Interviewer: How does an antibody grip a helical surface where greasy side chains lie among charged ones, with a loop alongside? The target is NADH dehydrogenase [ubiquinone] 1 beta subcomplex subunit 7 from Dictyostelium discoideum.

Its sequence is: MTGHAPESTFNADGSRKMIATQQQCEDKNLPLSFRDYCAHLLIPLNDCRVSTYYAPWKCMDEKHAYEGCQYDEYLYRKIKKSEQDEAERIKREVVIEKENPKDRPYEEIKLS

The starting antibody Fv is: VH: EVQLVQSGAEVKKPGSSVKVSCKASGGIFKIYAYSWVRQAPGQGLEWMGVILAIDDFINYAQKFQGRVTITADESTSTAYMELSSLRSEDTAVYYCARSNVFYGQRFYFNYWGQGTLVTVSS VL: NFMLTQPHSVSESPGKTVTISCTRSSGNIEYYSVQWYQQRPGSAPTTVIYDNSKRPSGVPDRFSGSIDSSSNSASLTISGLKTEDEADYYCQSHDFSLKTAVFGGGTKLTVL

This is the structural model for those sequences.
Amino acid sequence: MTGHAPESTFNADGSRKMIATQQQCEDKNLPLSFRDYCAHLLIPLNDCRVSTYYAPWKCMDEKHAYEGCQYDEYLYRKIKKSEQDEAERIKREVVIEKENPKDRPYEEIKLS
Amino acid sequence: EVQLVQSGAEVKKPGSSVKVSCKASGGIFKIYAYSWVRQAPGQGLEWMGVILAIDDFINYAQKFQGRVTITADESTSTAYMELSSLRSEDTAVYYCARSNVFYGQRFYFNYWGQGTLVTVSS
Amino acid sequence: NFMLTQPHSVSESPGKTVTISCTRSSGNIEYYSVQWYQQRPGSAPTTVIYDNSKRPSGVPDRFSGSIDSSSNSASLTISGLKTEDEADYYCQSHDFSLKTAVFGGGTKLTVL
Repeated sequence: MTGHAPESTFNADGSRKMIATQQQCEDKNLPLSFRDYCAHLLIPLNDCRVSTYYAPWKCMDEKHAYEGCQYDEYLYRKIKKSEQDEAERIKREVVIEKENPKDRPYEEIKLS
Repeated sequence: EVQLVQSGAEVKKPGSSVKVSCKASGGIFKIYAYSWVRQAPGQGLEWMGVILAIDDFINYAQKFQGRVTITADESTSTAYMELSSLRSEDTAVYYCARSNVFYGQRFYFNYWGQGTLVTVSS
Repeated sequence: NFMLTQPHSVSESPGKTVTISCTRSSGNIEYYSVQWYQQRPGSAPTTVIYDNSKRPSGVPDRFSGSIDSSSNSASLTISGLKTEDEADYYCQSHDFSLKTAVFGGGTKLTVL
């Protein structure tokens, strides 16, 4: 168990970081649908649940870490959607600017 | 470049409310978390609460629960903190701070506003 | 539901090294993240360390952070002290559920 503050699932460039190896997932018989960017947290959660007979008040640290990672997946998708929407808005603004130019410093128009 | 520009200083009477604004520039406003932190004269930093506008998530420090309201307006890229039922001990500089929304990173306060002095006196 | 305890003040000569401690009252500090902020008189805080030991872009490498699980404390170390380092320094961490932040009481660094 990696503790209460889980290892980041993001690379420095913002891309997703796969921490669990294929061998780790195979060794634990993890279904393919659960071999995502949070699999490294699901494995210890499953191990804890088995060892505590699935008692619902047990494994709260492991559950918290796994659920936090899944929430980050959800936020990541929303952020990517927001970035795409902003990029499309900027593209529309550029098109409108070219069709209806505003006064600009002469030098900015020439070079940019 | 990221800037958090806060509203100006305020003088308030006990029992009233104050609403401090924090206008963010640089990037997409709603994809970040915004916290409010205060500092009474000669004292330390005290976290008040956080908003994640992208998911309508808001949480307050227990001390301020019931008196603080944190909101955001995406159209103006502005976060707000309103503190009600003001007392003299609420005299402080109020800061906004920005962080990533991600679990485990939402309290890495990467950028801070300049601060807003709120003075509560009769 | 925990406290971060810092010394009230520390002092050291220019060119020397100073260490500021931050002790967590409950929970193993190794499982939480610790941030450090610098606040010069009359100014907003700025981040000098996040995630225990990482420096934001633009923070000189003479600022370093570390964790010591045996004493349940974090440390900010500033080497090659400059007069401009004279400031208040705050450590900060989070609760178990990652819903709240807590600051240490602050340390006044005097550069003599």

Designer: Every structure and outcome here comes from comparing computed models, not from measurement. Numbering is sequential along each chain. Binder residues carry VH or VL, the rest are the target's, and the reference is the best design so far.

Interviewer: Evaluate VH F102→L in CDR-H3: better binder, worse binder, or equivalent?

Designer: Slightly better, by prediction, so it becomes the reference. Leucine keeps phenylalanine's partners, F10, D72, L75, Y76 and I79. Nearby, VH V101 reaches I79 and VH R106 forms a salt bridge with D72, so the smaller side chain may let the loop settle closer.

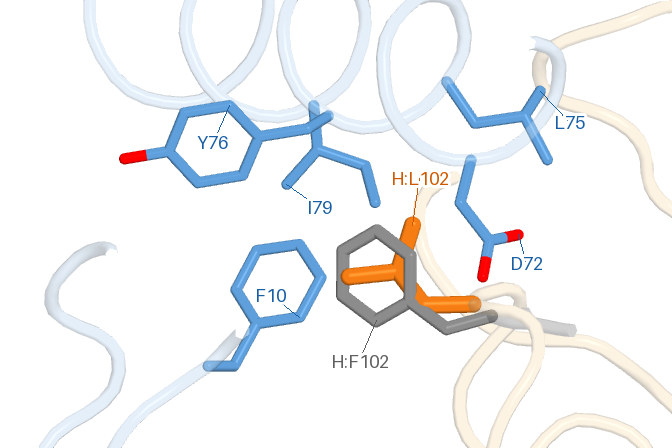
VH F102→L among F10, D72, L75, Y76 and I79, with the old side chain gray, the new one orange and target residues blue. Only one of the repeated predictions is pictured each time, with dashes for its possible hydrogen bonds; the discussion ignores those that don't recur across predictions.

Interviewer: Pick the word for binding with VH D55→S and L102→Y plus VL Y31→T and F96→Q: stronger or weaker?

Designer: Neither; predicted binding is about equal, and the reference stays. VH Y102 occupies the same patch, while VH S55 loses the K78 salt bridge and Y74 hydrogen bond. New hydrogen bonds, from VL T31 to the T2 backbone and VL Q96 to D61, may compensate.

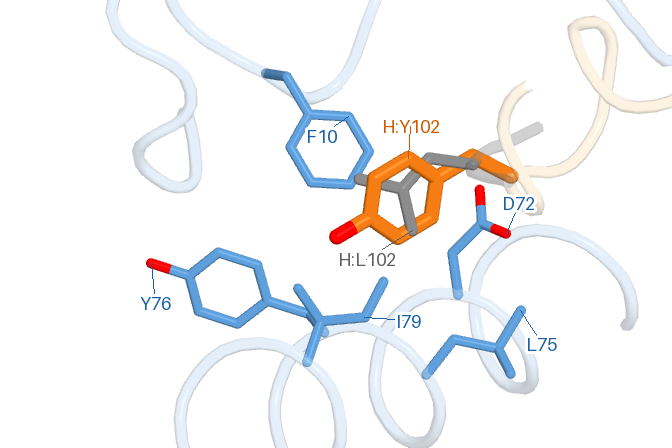
VH L102→Y with F10, D72, L75, Y76 and I79.

Interviewer: Say VH gets I31→N, F57→L and G104→L. Gain, loss, or no real change?

Designer: No real change is predicted, so none is kept. VH N31 adds a hydrogen bond to S82, VH L57 meets Y71 more fully, and VH L104 reaches P6. But the pose shifts and VH Y103 loses its hold on D72, perhaps cancelling those additions.

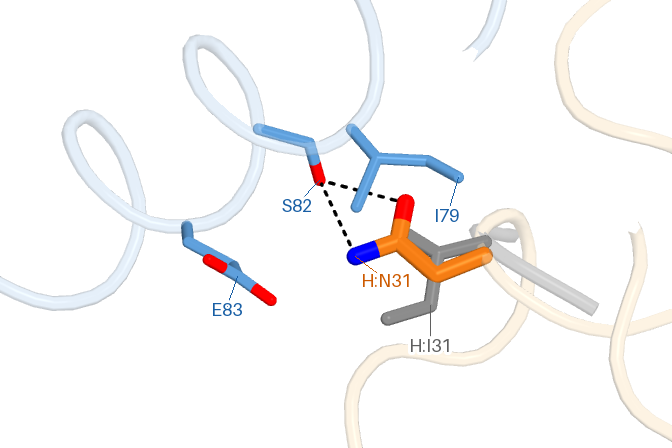
VH I31→N beside I79, S82 and E83.

Interviewer: Do VH K30→R, L102→F and G104→K with VL N28→S reduce affinity?

Designer: No, modelled affinity seems steady, and the reference stands. VH R30 hydrogen-bonds to S82, but VH K104 only grazes A5 and P6, and VL S28 has no lasting partner. In the shifted pose, VH F102 misses F10.

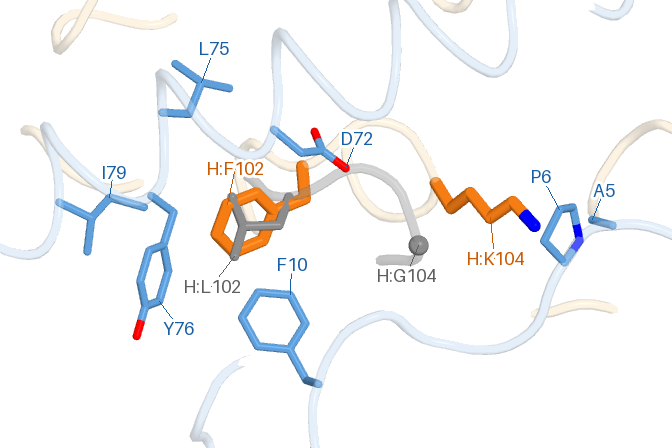
VH L102→F and G104→K with A5, P6, F10, D72, L75, Y76 and I79.

Interviewer: How do VH I28→H and V101→F with VL Y31→G rate: better, worse, or equivalent?

Designer: Far worse in the prediction, so they are dropped. VH H28 loses isoleucine's contacts with E83 and E86, and VL G31 lacks the ring that lay against H4 and D61. The bulkier VH F101 still meets L75 and I79, but the binder moves. Any of the three could be responsible.

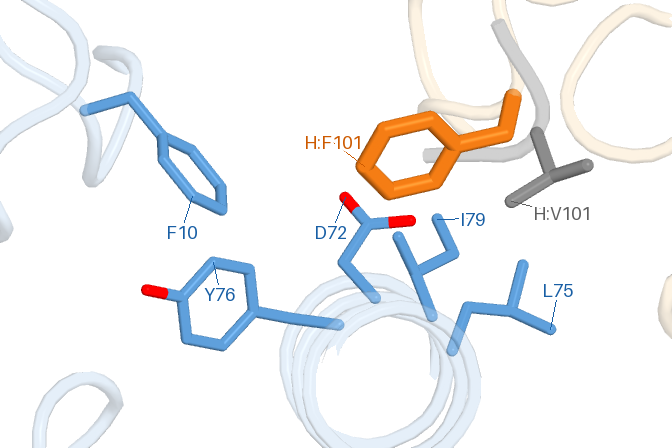
VH V101→F near F10, D72, L75, Y76 and I79.

Interviewer: Stronger or weaker with VH I31→N, L102→F and G104→L?

Designer: Stronger, as computed, and this becomes the reference. VH N31 keeps I79 while its amide bonds to the S82 hydroxyl. VH L104 rests against P6 and S8, where glycine had no steady contact, and VH F102 covers the same patch as leucine. Two of these substitutions also appear in the neutral third step, so their value seems to depend on what occupies VH 57 and 102.

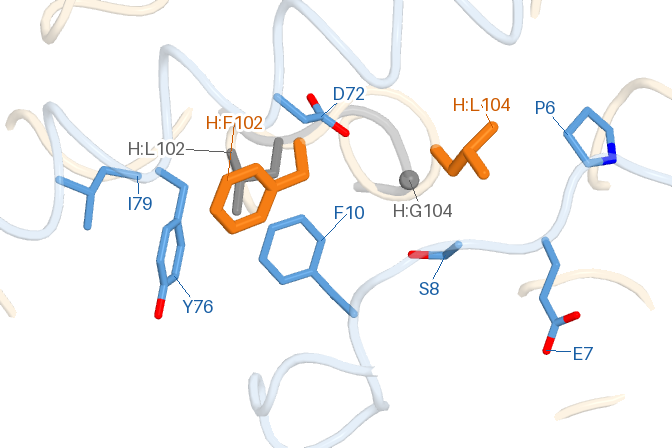
VH L102→F and G104→L with P6, E7, S8, F10, D72, Y76 and I79.

Interviewer: Suppose CDR-L1 takes VL E30→G alone. Gain, loss, or no real change?

Designer: No real change is expected, so it is set aside. A hydrogen bond between the backbones of VL E30 and target A5 fades to a faint touch. VH picks up contacts with E107, K110 and L111 in the target's tail, without evident net benefit.

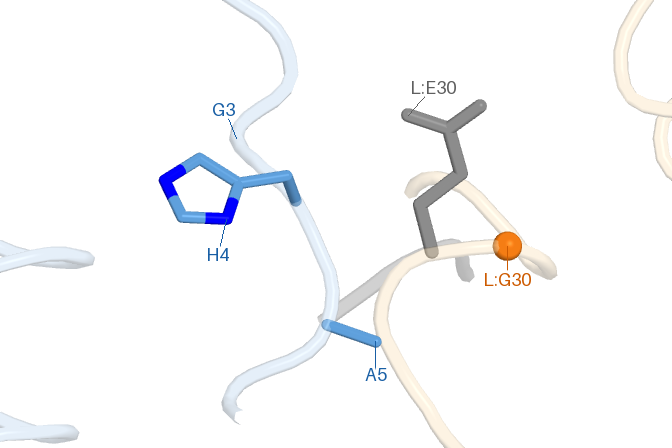
VL E30→G beside G3, H4 and A5.

Interviewer: Does VH K30→L in CDR-H1 lower affinity?

Designer: No, predicted affinity holds, as does the reference. Lysine only brushes S82 and leucine finds no steady partner, which suggests a peripheral position with little to lose.

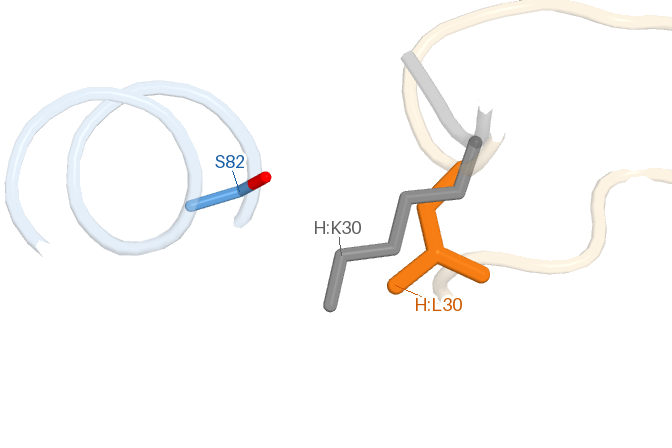
VH K30→L near S82.

Interviewer: Evaluate VH I54→L, F57→Y and F102→K: better, worse, or equivalent?

Designer: A worse binder by prediction, and not retained. VH L54 keeps the backbone bond to K78, and VH Y57 stays marginal at Y71. VH K102, however, leaves F10, D72, L75 and Y76 and pairs with E83 as the pose changes. A salt bridge probably cannot replace that largely hydrophobic packing, though this substitution is not isolated.

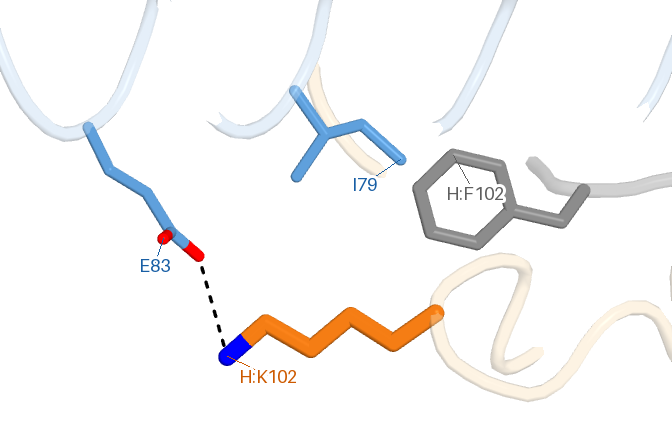
VH F102→K with I79 and E83, the old binder laid onto the new pose.

Interviewer: Which word fits VH V101→D with VL E30→G, S33→M and H94→Q: stronger or weaker?

Designer: Weaker, as modelled, so the reference stays. VL M33 reaches P6 and E7, VL G30 keeps the A5 bond, and VL 94 still has no steady contact. But VH D101 loses L75, and in the altered pose VH F102 loses F10 and D72. A carboxylate plausibly suits this greasy spot poorly.

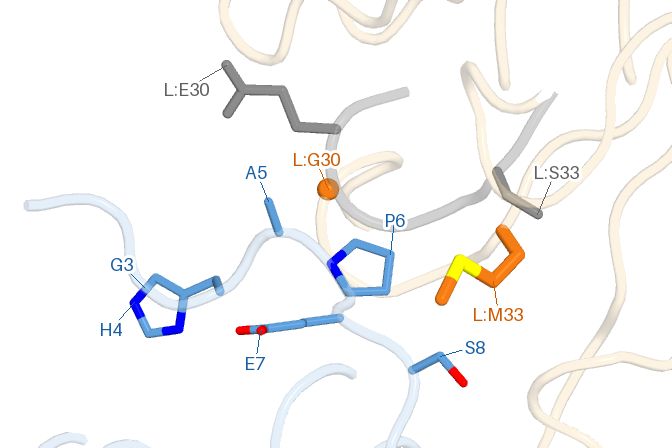
VL E30→G and S33→M along the target's G3 to S8.

Interviewer: Say we introduce VH I28→T and N31→Q, with VL Y50→V in the framework. Gain, loss, or neither?

Designer: A predicted loss, so none carries forward. VH T28 gives up E83 and E86, while VH Q31 trades I79 and S82 for E83, L111 and S112. VL V50 finds Y106, but VH D55 no longer nestles against Y71 and Y74. Contacts with the tail seem a poor exchange for those on the helix.

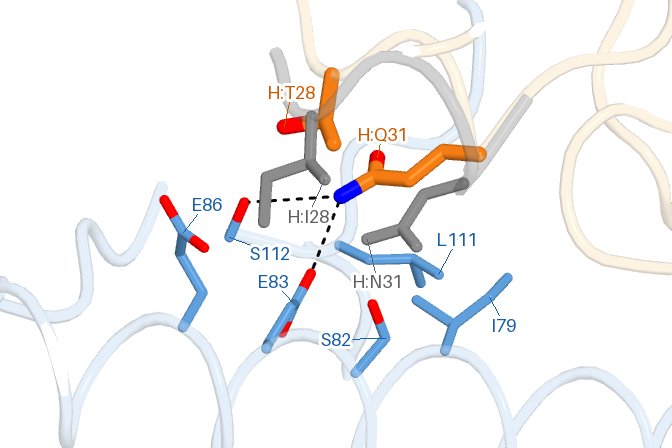
VH N31→Q and I28→T with I79, S82, E83, E86, L111 and S112.

Interviewer: Do VH V101→T, L104→K and Q105→T reduce affinity?

Designer: Yes, computed affinity seems to decrease, and the reference remains. VH T101 and K104 only skim L75 and P6 respectively, and VH T105 loses glutamine's hydrogen bond to S8. VH F102 also lets go of F10 and Y76. Together, these substitutions appear to loosen CDR-H3, perhaps by removing nonpolar surface.

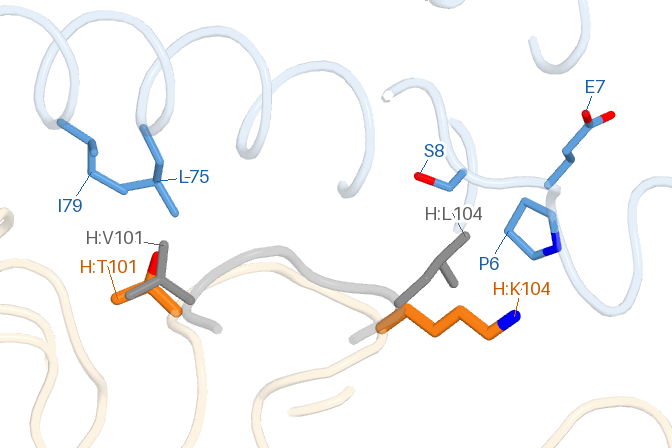
VH L104→K and V101→T with P6, E7, S8, L75 and I79.

Interviewer: Judge VH I28→Q and I54→W with VL E30→W: better, worse, or equivalent?

Designer: Far worse, the prediction says, and all are discarded. VL W30 gains contacts along G3 to A5, but VH Q28 scarcely reaches the helix and VH W54 loses the backbone bond to K78. The hydrogen bonds from VH N31 to S82 and VH D55 to Y74 also go. The large rings may disturb the fit, but the blame cannot be separated.

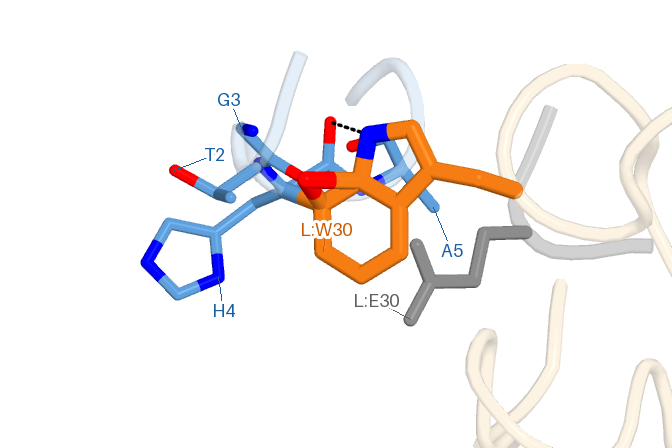
VL E30→W beside T2, G3, H4 and A5.

Interviewer: Is binding stronger or weaker with VH K30→N?

Designer: Neither; it is predicted to be about equal, and the reference is unchanged. Like leucine, asparagine loses the faint S82 contact. New contacts from VH K23 and S25 to the tail bring no apparent advantage.

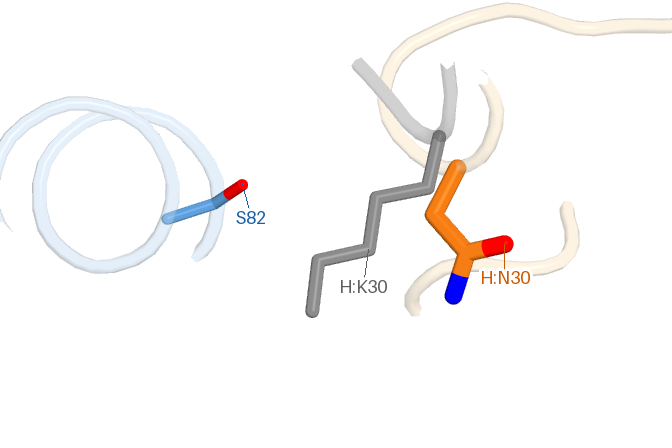
VH K30→N near S82.

Interviewer: Suppose we combine VH K30→R and F57→L with VL E30→G and S33→M. Gain, loss, or no real change?

Designer: A slight predicted gain, making this the reference. VH L57 settles against Y71, which phenylalanine hardly reached, and VL M33 meets P6, where serine had no steady contact. VH R30 stays marginal, and VL G30 gives up the A5 bond. The added nonpolar contacts may explain the gain, though each also occurs in a step that brings no improvement.

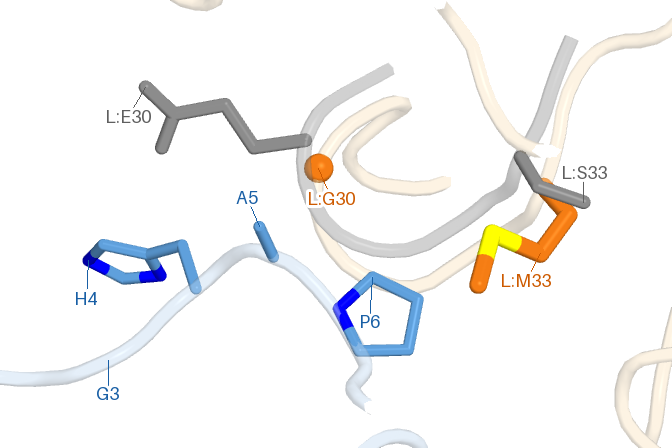
VL E30→G and S33→M with G3, H4, A5 and P6.

Interviewer: Which design comes out best overall?

Designer: That one, carrying VH K30→R, I31→N, F57→L and G104→L with VL E30→G and S33→M. It is predicted to bind far better than the start, with moderate confidence in the modelled interface.

Its sequence is: VH: EVQLVQSGAEVKKPGSSVKVSCKASGGIFRNYAYSWVRQAPGQGLEWMGVILAIDDLINYAQKFQGRVTITADESTSTAYMELSSLRSEDTAVYYCARSNVFYLQRFYFNYWGQGTLVTVSS VL: NFMLTQPHSVSESPGKTVTISCTRSSGNIGYYMVQWYQQRPGSAPTTVIYDNSKRPSGVPDRFSGSIDSSSNSASLTISGLKTEDEADYYCQSHDFSLKTAVFGGGTKLTVL

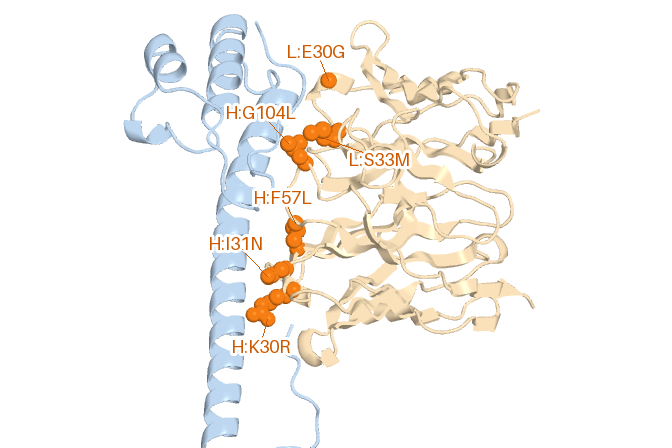
The whole final complex, with the target pale blue, the binder pale orange and side chains that differ from the start as orange spheres.

Interviewer: So what does this target want from a binder?

Designer: The predictions favor a hydrophobic CDR-H3: valine at VH 101 against L75, phenylalanine or leucine at VH 102 among F10, L75, Y76 and I79, and leucine at VH 104 against P6. Polar partners surround it. VH Y103 and R106 hold D72, VH D55 engages Y71, Y74 and K78, and VH N31 bonds to S82.

The favored design also keeps VH I28 against E83 and E86, VH I54 against K78, and VL Y31 against D61, and adds medium-sized nonpolar side chains at VH 57 and VL 33. VH 30 tolerates variety.

The predictions disfavor designs with polar replacements at VH 28 or 101, charge at VH 102, large rings at VH 54 or 101, or helix contacts traded for the tail. Those warnings all come from combined substitutions, so each is an inference.